Researcher: The target is aryl-sulfate sulfotransferase from an unclassified Hyphomicrobium: MAKSAVTRPIKRSFSIGGHRTSISLEADFWSALKEVAARERLPLAKLVATIDQSRGEAGLSSAVRIWLLKYFQDRAPNSKA

The starting antibody Fv, numbered sequentially along each chain, is: VH: QVQLKESGPGLVAPSQSLSITCTVSGFSLTDPEDNWVRQPPGKGLEWLGMIDSDGKTGYNSALKSRLSISKDNSKSQVFLKMNSLHTDDTARYYCARTVSRSFVYWGQGTTLTVSS VL: DIQMTQSPASLSASVGETVTITCRASGNIYKRLAWYQQKQGKSPQLLVYYAVLLADGVPSRFSGSGSGTQYSLKINSLQPEDFGSYYCQHYDNPPYTFGGGTKLEIK

Predicted complex (target, then binder):
Amino acid sequence: MAKSAVTRPIKRSFSIGGHRTSISLEADFWSALKEVAARERLPLAKLVATIDQSRGEAGLSSAVRIWLLKYFQDRAPNSKA
Amino acid sequence: QVQLKESGPGLVAPSQSLSITCTVSGFSLTDPEDNWVRQPPGKGLEWLGMIDSDGKTGYNSALKSRLSISKDNSKSQVFLKMNSLHTDDTARYYCARTVSRSFVYWGQGTTLTVSS
Amino acid sequence: DIQMTQSPASLSASVGETVTITCRASGNIYKRLAWYQQKQGKSPQLLVYYAVLLADGVPSRFSGSGSGTQYSLKINSLQPEDFGSYYCQHYDNPPYTFGGGTKLEIK
């Protein structure tokens, strides 16, 4: 039986552009999203809004996970000498 | 509701030092950074330096040897000191406070003229 | 240090037109870019932060875009109150350099 704390998404709701929007993310993704919000010094809802603006047809929760992956990949140093 | 006001000497001779005070009133909801920006007459904006909530500073690379930024949290004041003034340091000097890392609150600025 | 190259340096347009101002960073600034408007004799005012987010109270005819090293500010349906100077600024790592500015004049 899988451990629920590792695999269960947590749902949270936001007001974005006057509309309530919900996303469900696993705890590690919530922690990563909060870390990025802190790094960028953005309110969490504003950060989610930037992702929502650019997600196209992807579901918002999936878009957030992919966005987080790209965020950290893009900031990996390129060690060109 | 945050308001900033710069005060400084107005006129200073070359080779002397500048000291400008930024007085901040109101409440900030984030960990703010306070920044100094200058604008020579008819020209663009030039970032001078910053001090964050922990007291860490950063400076314009070309001016770093002449600049010092400090603060007094008990008086809600931020200080800019610049040594060895030249006539081309003549400018309007602004302080600005960040929200989400961008400069949301600006003072009205104070003019410094460096002239013999 | 990151240099910000802003263009055009000046621009004339009529009320109702759409204008675009661009900024190029000399290195990746990861959308840590702001746009400011400065009207004659006034302090600068924030328009856009994080490349794309409008500051509170800014009309929706303003929009920011871009990533990496290339960024733009667009003003749709230009209004008389939009004339003035516009500056981009990065806030990635110090120094937080400004672009050279764009003076927008209404015909």
């Amino acid at each position: 039986m899988a451990k629920s704390a590792v695999t269960r998404p947590i749902k949270r709701s936001f007001s974005i552009g006057g509309h309530r929007t919900s996303i469900s993310l696993e705890a590690d993704f919530w922690s990563a999203l909060k870390e990025v919000a802190a790094r960028e010094r953005l309110p969490l809802a504003k950060l989610v809004a930037t992702i929502d603006q650019s997600r196209g047809e992807a579901g918002l929760s999936s878009a957030v996970r992919i966005w987080l992956l790209k965020y950290f990949q893009d900031r990996a140093p390129n060690s060109k000498a | 509701q945050v308001q900033l006001k710069e005060s400084g000497p107005g006129l200073v001779a070359p080779s002397q030092s500048l000291s400008i005070t930024c007085t901040v009133s109101g409440f900030s909801l984030t960990d703010p950074e306070d920044n100094w920006v200058r604008q020579p007459p008819g020209k663009g904006l030039e970032w001078l330096g910053m001090i964050d909530s922990d007291g860490k500073t950063g400076y314009n690379s070309a001016l770093k040897s002449r600049l010092s930024i400090s603060k007094d949290n008990s008086k809600s004041q931020v200080f800019l000191k610049m040594n060895s003034l030249h006539t081309d340091d003549t400018a309007r000097y602004y302080c600005a406070r960040t929200v989400s890392r961008s400069f949301v609150y600006w003072g009205q600025g104070t003019t410094l003229t460096v002239s013999s | 240090d990151i240099q910000m190259t802003q263009s055009p340096a000046s621009l004339s347009a009529s009320v109702g037109e759409t204008v675009t101002i661009t900024c190029r960073a000399s290195g990746n600034i990861y959308k840590r870019l702001a746009w400011y408007q400065q009207k004659q004799g006034k302090s600068p005012q924030l328009l856009v932060y994080y490349a794309v987010l409008l500051a509170d109270g800014v009309p929706s005819r303003f929009s920011g875009s871009g990533s990496g090293t290339q960024y733009s500010l667009k003003i749709n349906s230009l209004q008389p109150e939009d004339f003035g100077s516009y500056y981009c600024q990065h806030y990635d790592n110090p120094p937080y350099t400004f672009g050279g500015g764009t003076k927008l004049e209404i015909k």

Modeller: Every structure and binding change here is a computational prediction, not an experimental observation.

Researcher: How would you classify binding after light-chain Tyr30 to His: increased, decreased or unchanged?

Modeller: Decreased, in the prediction. Tyr30, in CDR-L1, rests against target Asp74 and Arg75. With histidine the antibody has no reliable placement, so I can only infer that the smaller ring covers those residues less well.

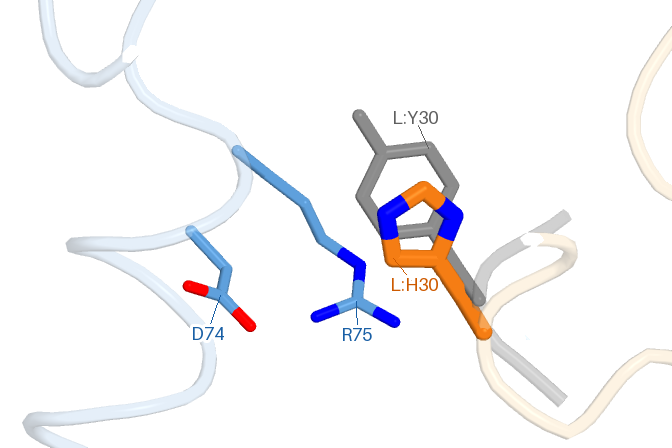
Light-chain Tyr30 to His, with the old side chain gray, the new one orange, and target Asp74 and Arg75 blue. In every panel, a dashed line is a polar contact in that particular model; the text follows the consensus of the predictions, so the two can differ.

Researcher: True or false: light-chain Tyr50 to Leu would cost some binding.

Modeller: True, and the predicted loss is large. This CDR-L2 tyrosine spans target Glu40, Leu42 and Thr50, while the mutant's docking is uncertain. Leucine is hydrophobic, but probably cannot replace a broad ring across this partly polar patch.

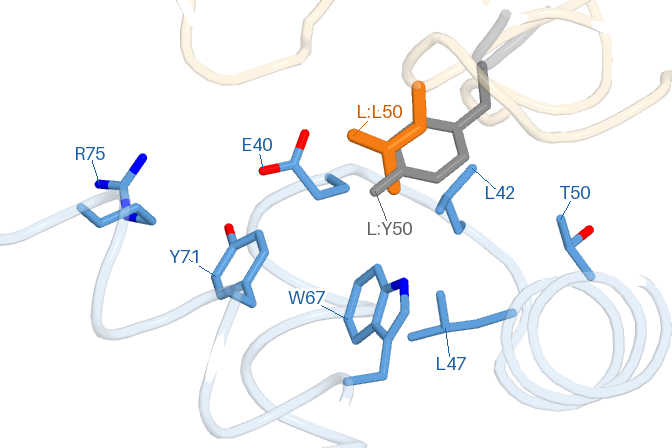
Light-chain Tyr50 to Leu, among target residues including Glu40, Leu42 and Thr50.

Researcher: Is it favourable to combine heavy-chain Arg101 to Lys with light-chain Asn28 to Ser and Leu53 to Ile?

Modeller: No, it is predicted to be very unfavourable, so the starting design remains the running best. There, Arg101 lies against target Glu40 and Arg41, Asn28 grazes target Asp74, and Leu53 meets target Thr50. The substitutions look conservative, yet no dependable complex emerges, and the blame cannot be divided.

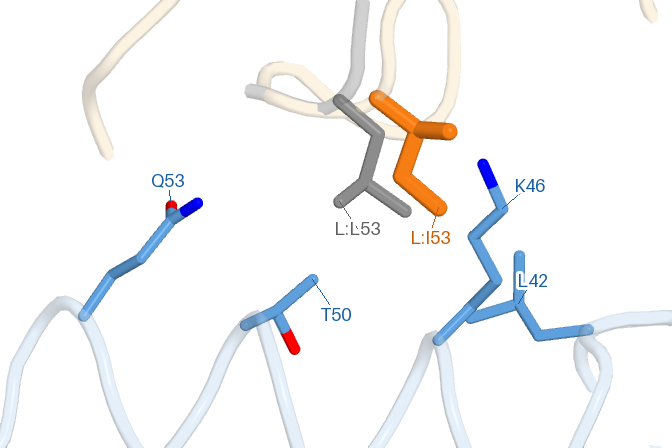
Light-chain Leu53 to Ile, with target Leu42, Lys46, Thr50 and Gln53.

Researcher: So if I introduce heavy-chain Ser100 to Glu and Val104 to Ala, plus light-chain Val52 to Asn, does binding go down?

Modeller: No, predicted binding goes up, and all three enter the running best. In CDR-H3, Ser100 hydrogen-bonds to the backbone of target Arg41; Glu100 instead lies against target Pro43 and Lys46, forming a salt bridge with the lysine. Heavy-chain position 104 has no lasting contact either way.

Light-chain Asn52 keeps valine's contact with target Thr50, and its amide adds hydrogen bonds to that residue's side chain and backbone. Light-chain Asn28, Lys31 and Tyr49 also gain hydrogen bonds to target Asp74, Thr50 and Lys46, respectively. Better polar pairing plausibly helps, though no single substitution can take the credit.

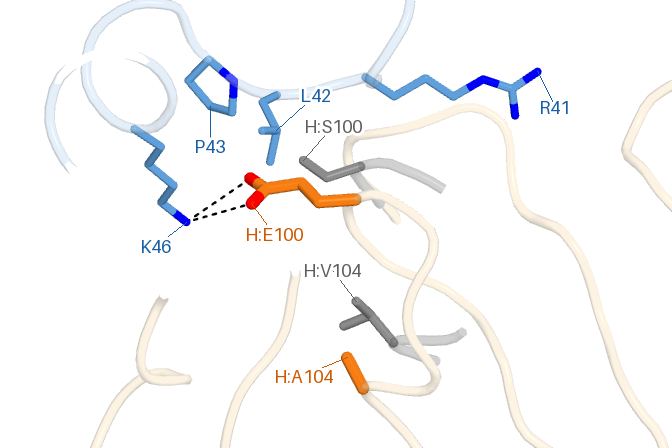
Heavy-chain Ser100 to Glu and Val104 to Ala, with target Arg41, Leu42, Pro43 and Lys46.

Researcher: On this background, is binding increased, decreased or unchanged by light-chain Tyr30 to His?

Modeller: Greatly decreased, as modelled. The tyrosine still covers target Asp74 and Arg75, and histidine again leaves the binding mode unresolved. The added polar contacts apparently cannot compensate.

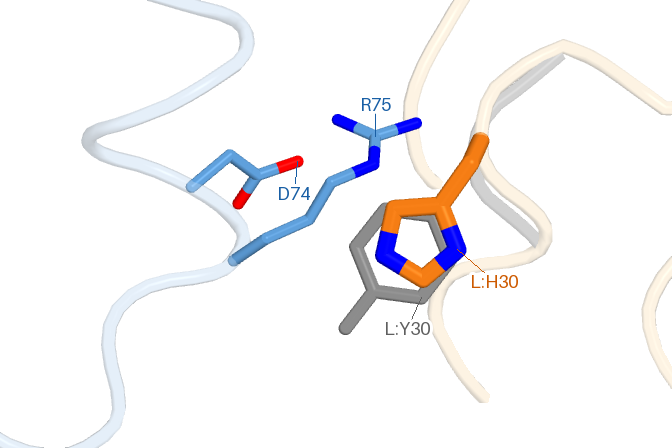
Light-chain Tyr30 to His, overlaid on the running best's pose beside target Asp74 and Arg75.

Researcher: True or false: light-chain Asn28 to Gln sacrifices binding.

Modeller: True, computed binding falls sharply. Asn28 hydrogen-bonds to target Asp74. Glutamine carries the same amide one carbon farther out, which may spoil the geometry, though the mutant cannot be placed well enough to tell.

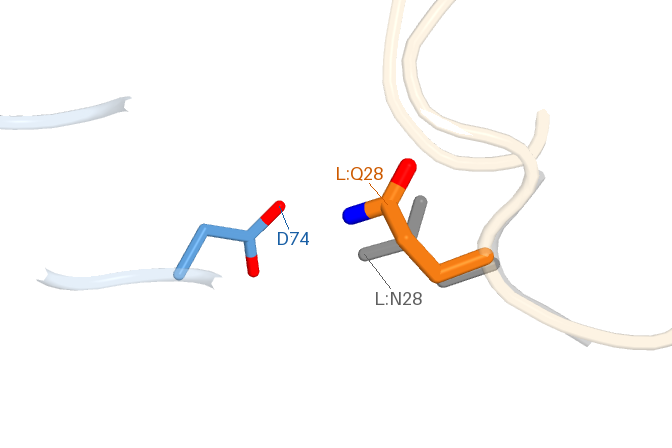
Light-chain Asn28 to Gln, overlaid on the running best's pose beside target Asp74.

Researcher: Could you say whether light-chain Tyr30 to Asn is favourable?

Modeller: It is strongly unfavourable in the prediction, with no trustworthy docking. Asparagine can hydrogen-bond, but polarity alone seems a poor replacement for the surface tyrosine lays against target Asp74 and Arg75.

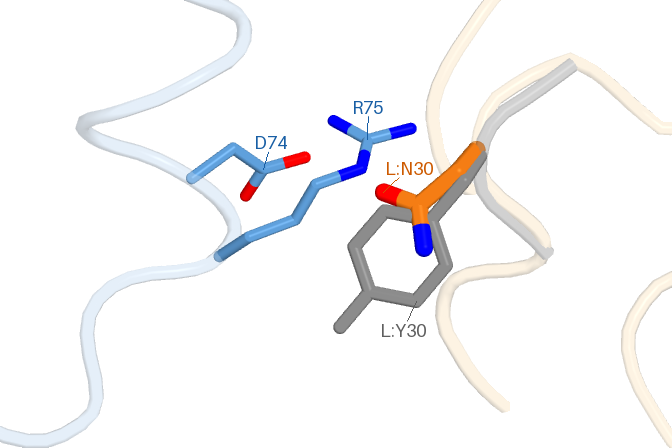
Light-chain Tyr30 to Asn, superimposed on the running best's pose with target Asp74 and Arg75.

Researcher: If I introduce light-chain Arg32 to Glu, does binding drop?

Modeller: Yes, predicted binding drops steeply. Arg32 forms a salt bridge with target Glu40, despite sitting near the like-charged target Arg75. The mutant's arrangement is uncertain, but an acid facing Glu40 probably costs more than any attraction to Arg75 returns.

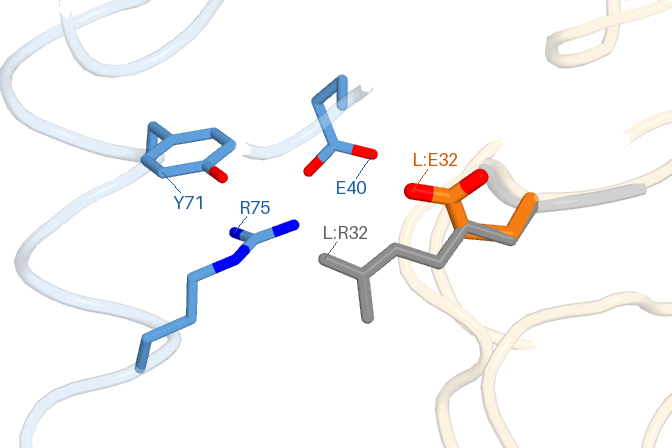
Light-chain Arg32 to Glu, overlaid on the running best's pose with target Glu40, Tyr71 and Arg75.

Researcher: Classify the effect of heavy-chain Glu100 to Ser and Arg101 to Met, together with light-chain Leu53 to Asn.

Modeller: A large predicted decrease. Serine cannot keep the salt bridge to target Lys46, methionine replaces the arginine touching target Arg41, and asparagine brings polarity where leucine meets target Leu42, Ala49 and Thr50. Any of these could matter, and there is no reliable structure to consult.

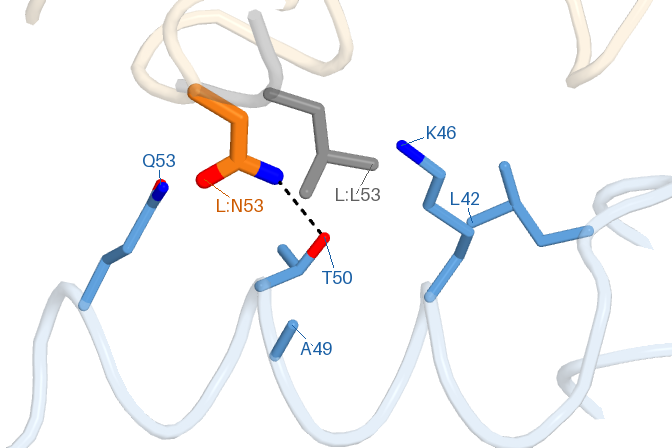
Light-chain Leu53 to Asn, among target residues including Leu42, Ala49 and Thr50.

Researcher: True or false: heavy-chain Asp54 to Ser would weaken binding.

Modeller: False; it gains predicted binding, and Ser54 joins the running best. The substitution removes a negative charge from CDR-H2, but neither residue touches the target consistently, so the contacts do not explain the gain.

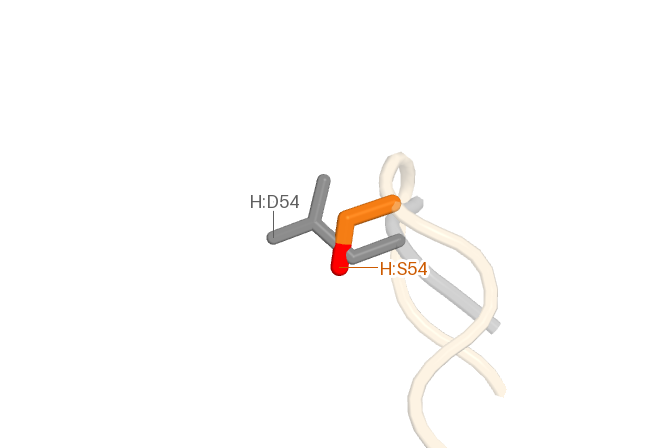
Heavy-chain Asp54 to Ser, with no target residue near enough to be drawn.

Researcher: Is light-chain Tyr50 to Asn a favourable change?

Modeller: No, it is computed to be highly unfavourable. The ring lying across target Glu40, Leu42 and Thr50 is gone, and no clear binding mode remains. Since leucine also fares badly, tyrosine's size and shape are probably what count.

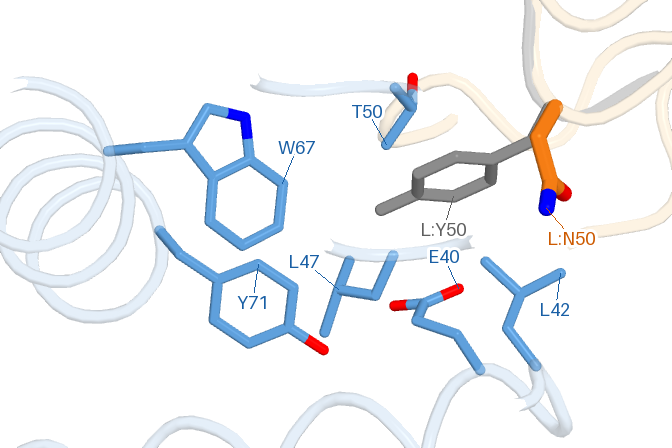
Light-chain Tyr50 to Asn, overlaid on the running best's pose near target Glu40, Leu42 and Thr50.

Researcher: With light-chain Leu53 to Glu, does binding go down?

Modeller: Yes, modelled binding falls a long way. Leu53 sits against target Leu42, Ala49 and Thr50, a largely nonpolar patch. Burying a carboxylate there would likely be costly, although the mutant's own contacts are uncertain.

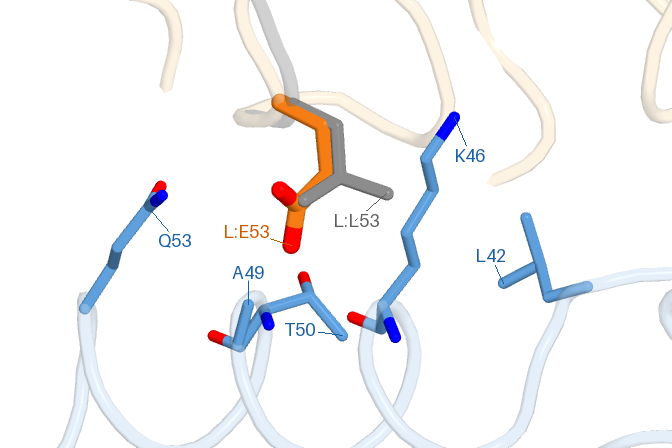
Light-chain Leu53 to Glu, superimposed on the running best's pose near target Leu42, Ala49 and Thr50.

Researcher: Increased, decreased or unchanged: binding with light-chain Asn28 to Asp, Tyr30 to Glu and Tyr50 to His?

Modeller: Heavily decreased, by prediction, with no convincing complex. Two acids replace residues that touch target Asp74 and may repel it, while a smaller ring replaces the tyrosine over target Glu40, Leu42 and Thr50. Their separate effects are unknown.

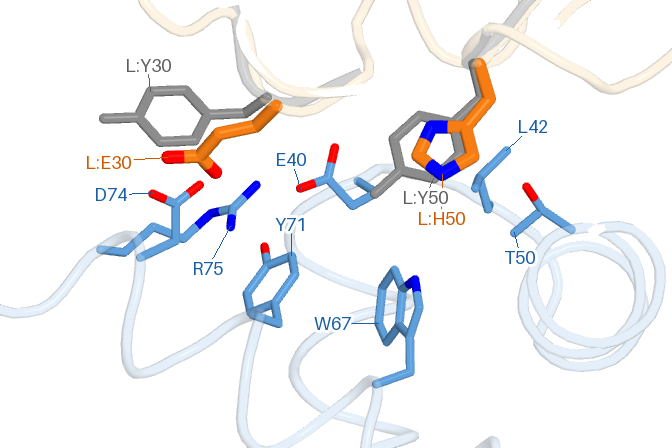
Light-chain Tyr50 to His and Tyr30 to Glu, overlaid on the running best's pose near target Glu40, Leu42, Thr50, Asp74 and Arg75.

Researcher: True or false: light-chain Tyr30 to Leu gives up some binding.

Modeller: True, binding is predicted to weaken. Leucine still touches target Arg75 but loses target Asp74, and the hydrogen bond from light-chain Asn28 to Asp74 disappears too. Tyrosine may both span the pair and steady its neighbour.

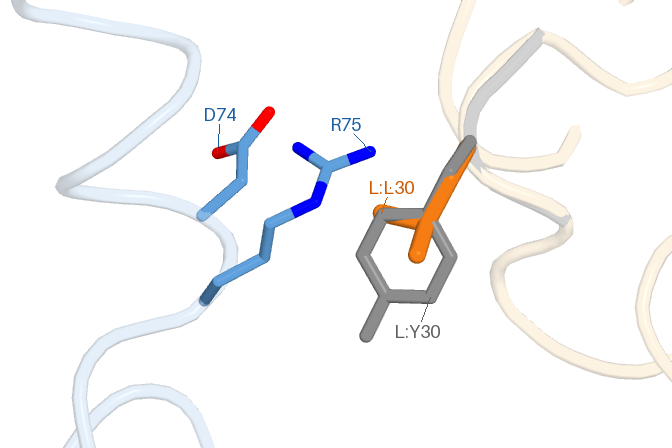
Light-chain Tyr30 to Leu, with target Asp74 and Arg75.

Researcher: Would heavy-chain Arg101 to Gln be favourable alongside light-chain Asn52 to Val and Leu53 to Asp?

Modeller: No, expected binding is far poorer, and the docking is unresolved. Glutamine replaces the arginine against target Arg41, valine lacks the amide that bonds to target Thr50, and aspartate puts charge by target Leu42 and Ala49. That last change echoes glutamate at the same position, but is not isolated here.

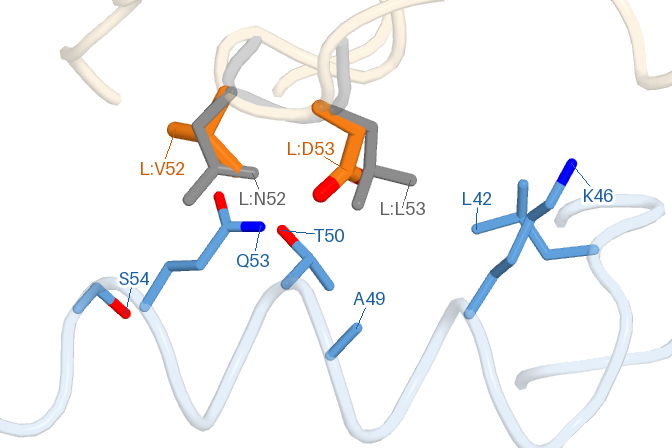
Light-chain Leu53 to Asp and Asn52 to Val, overlaid on the running best's pose near target Leu42, Ala49, Thr50 and Gln53.

Researcher: So if I introduce light-chain Tyr49 to Ile, does binding fall?

Modeller: No, it holds roughly steady in the prediction, and the running best keeps Tyr49. This framework tyrosine touches target Leu42 and hydrogen-bonds to target Lys46, whereas isoleucine only brushes Leu42. New contacts may compensate: light-chain Tyr50 with target Trp67, and light-chain Leu53 with target Lys46.

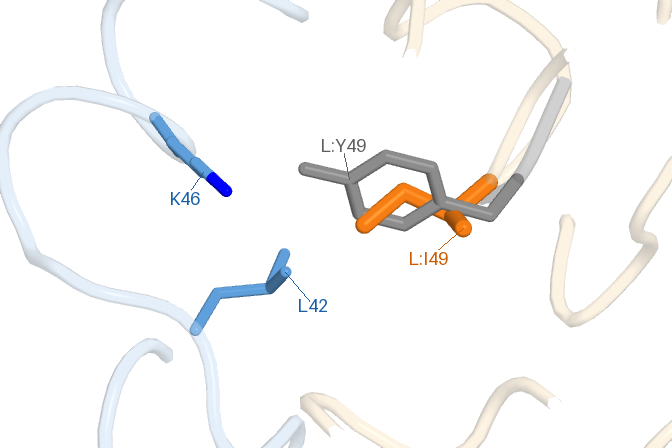
Light-chain Tyr49 to Ile, with target Leu42 and Lys46.

Researcher: How would you classify binding after light-chain Lys31 to Leu?

Modeller: Increased, as computed, so Leu31 enters the running best. Lysine's hydrogen bond to target Thr50 gives way to leucine resting on target Trp67, and light-chain Asn52 gains contact with target Gln53. A hydrophobic side chain against the indole is plausibly worth more than the lost bond.

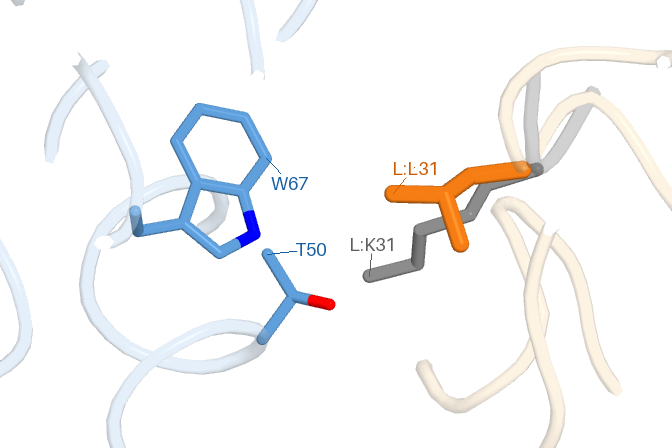
Light-chain Lys31 to Leu, with target Thr50 and Trp67.

Researcher: True or false: heavy-chain Thr98 to Ile and Arg101 to Trp, with light-chain Asn52 to Val, would cost binding.

Modeller: True, the predicted loss is large, and none is kept. Heavy-chain position 98 has no stable contact either way, and Trp101 loses arginine's contact with target Arg41. Heavy-chain Glu33 loses its salt bridge to Arg41, and heavy-chain Glu100 its packing against target Pro43 and Lys46. Light-chain Val52 still touches target Thr50 and Gln53 and makes a backbone hydrogen bond to Gln53, but the bonds to Thr50 vanish. Bulky tryptophan may displace the heavy-chain loops, though the causes cannot be separated.

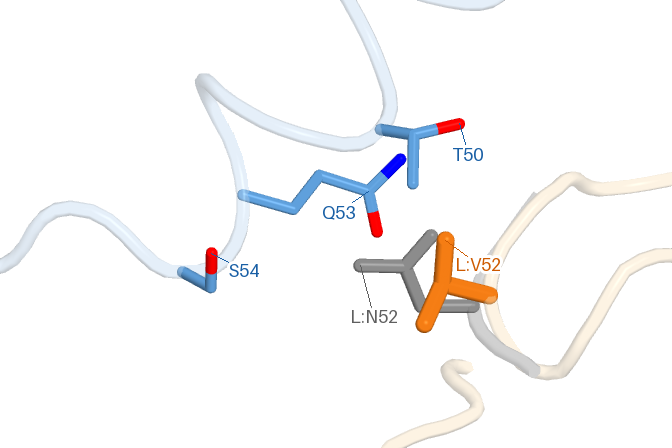
Light-chain Asn52 to Val, with target Thr50, Gln53 and Ser54.

Researcher: Which design is best overall?

Modeller: The one carrying heavy-chain Asp54 to Ser, Ser100 to Glu and Val104 to Ala, with light-chain Lys31 to Leu and Val52 to Asn. It is predicted to bind far better than the start, with a confidently modelled interface. Its sequence is: VH: QVQLKESGPGLVAPSQSLSITCTVSGFSLTDPEDNWVRQPPGKGLEWLGMIDSSGKTGYNSALKSRLSISKDNSKSQVFLKMNSLHTDDTARYYCARTVERSFAYWGQGTTLTVSS VL: DIQMTQSPASLSASVGETVTITCRASGNIYLRLAWYQQKQGKSPQLLVYYANLLADGVPSRFSGSGSGTQYSLKINSLQPEDFGSYYCQHYDNPPYTFGGGTKLEIK

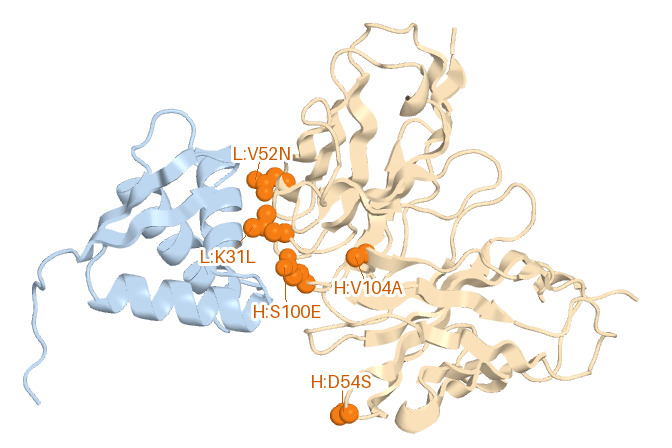
The whole final complex, with the target pale blue, the binder pale orange, and side chains that differ from the start as orange spheres.

Researcher: What does this target want from a binder?

Modeller: On the light chain, the predictions favour tyrosine at 30 over target Asp74 and Arg75, and at 50 over target Glu40, Leu42 and Thr50. They favour short amides at 28 and 52, bonding to target Asp74 and Thr50, and leucines at 31 against target Trp67 and at 53 against target Ala49 and Thr50. Light-chain position 49 tolerates isoleucine.

The favoured charge pairs are light-chain Arg32 with target Glu40, and heavy-chain Glu33 and Glu100 with target Arg41 and Lys46. Heavy-chain Ser54 is preferred without any clear contact, and heavy-chain Arg101 seems worth keeping, though support for Arg101, Glu100 and light-chain Asn52 comes only from combined substitutions. The predictions argue against shrinking light-chain Tyr30 or Tyr50, lengthening light-chain Asn28, or placing an acid at light-chain 32 or 53.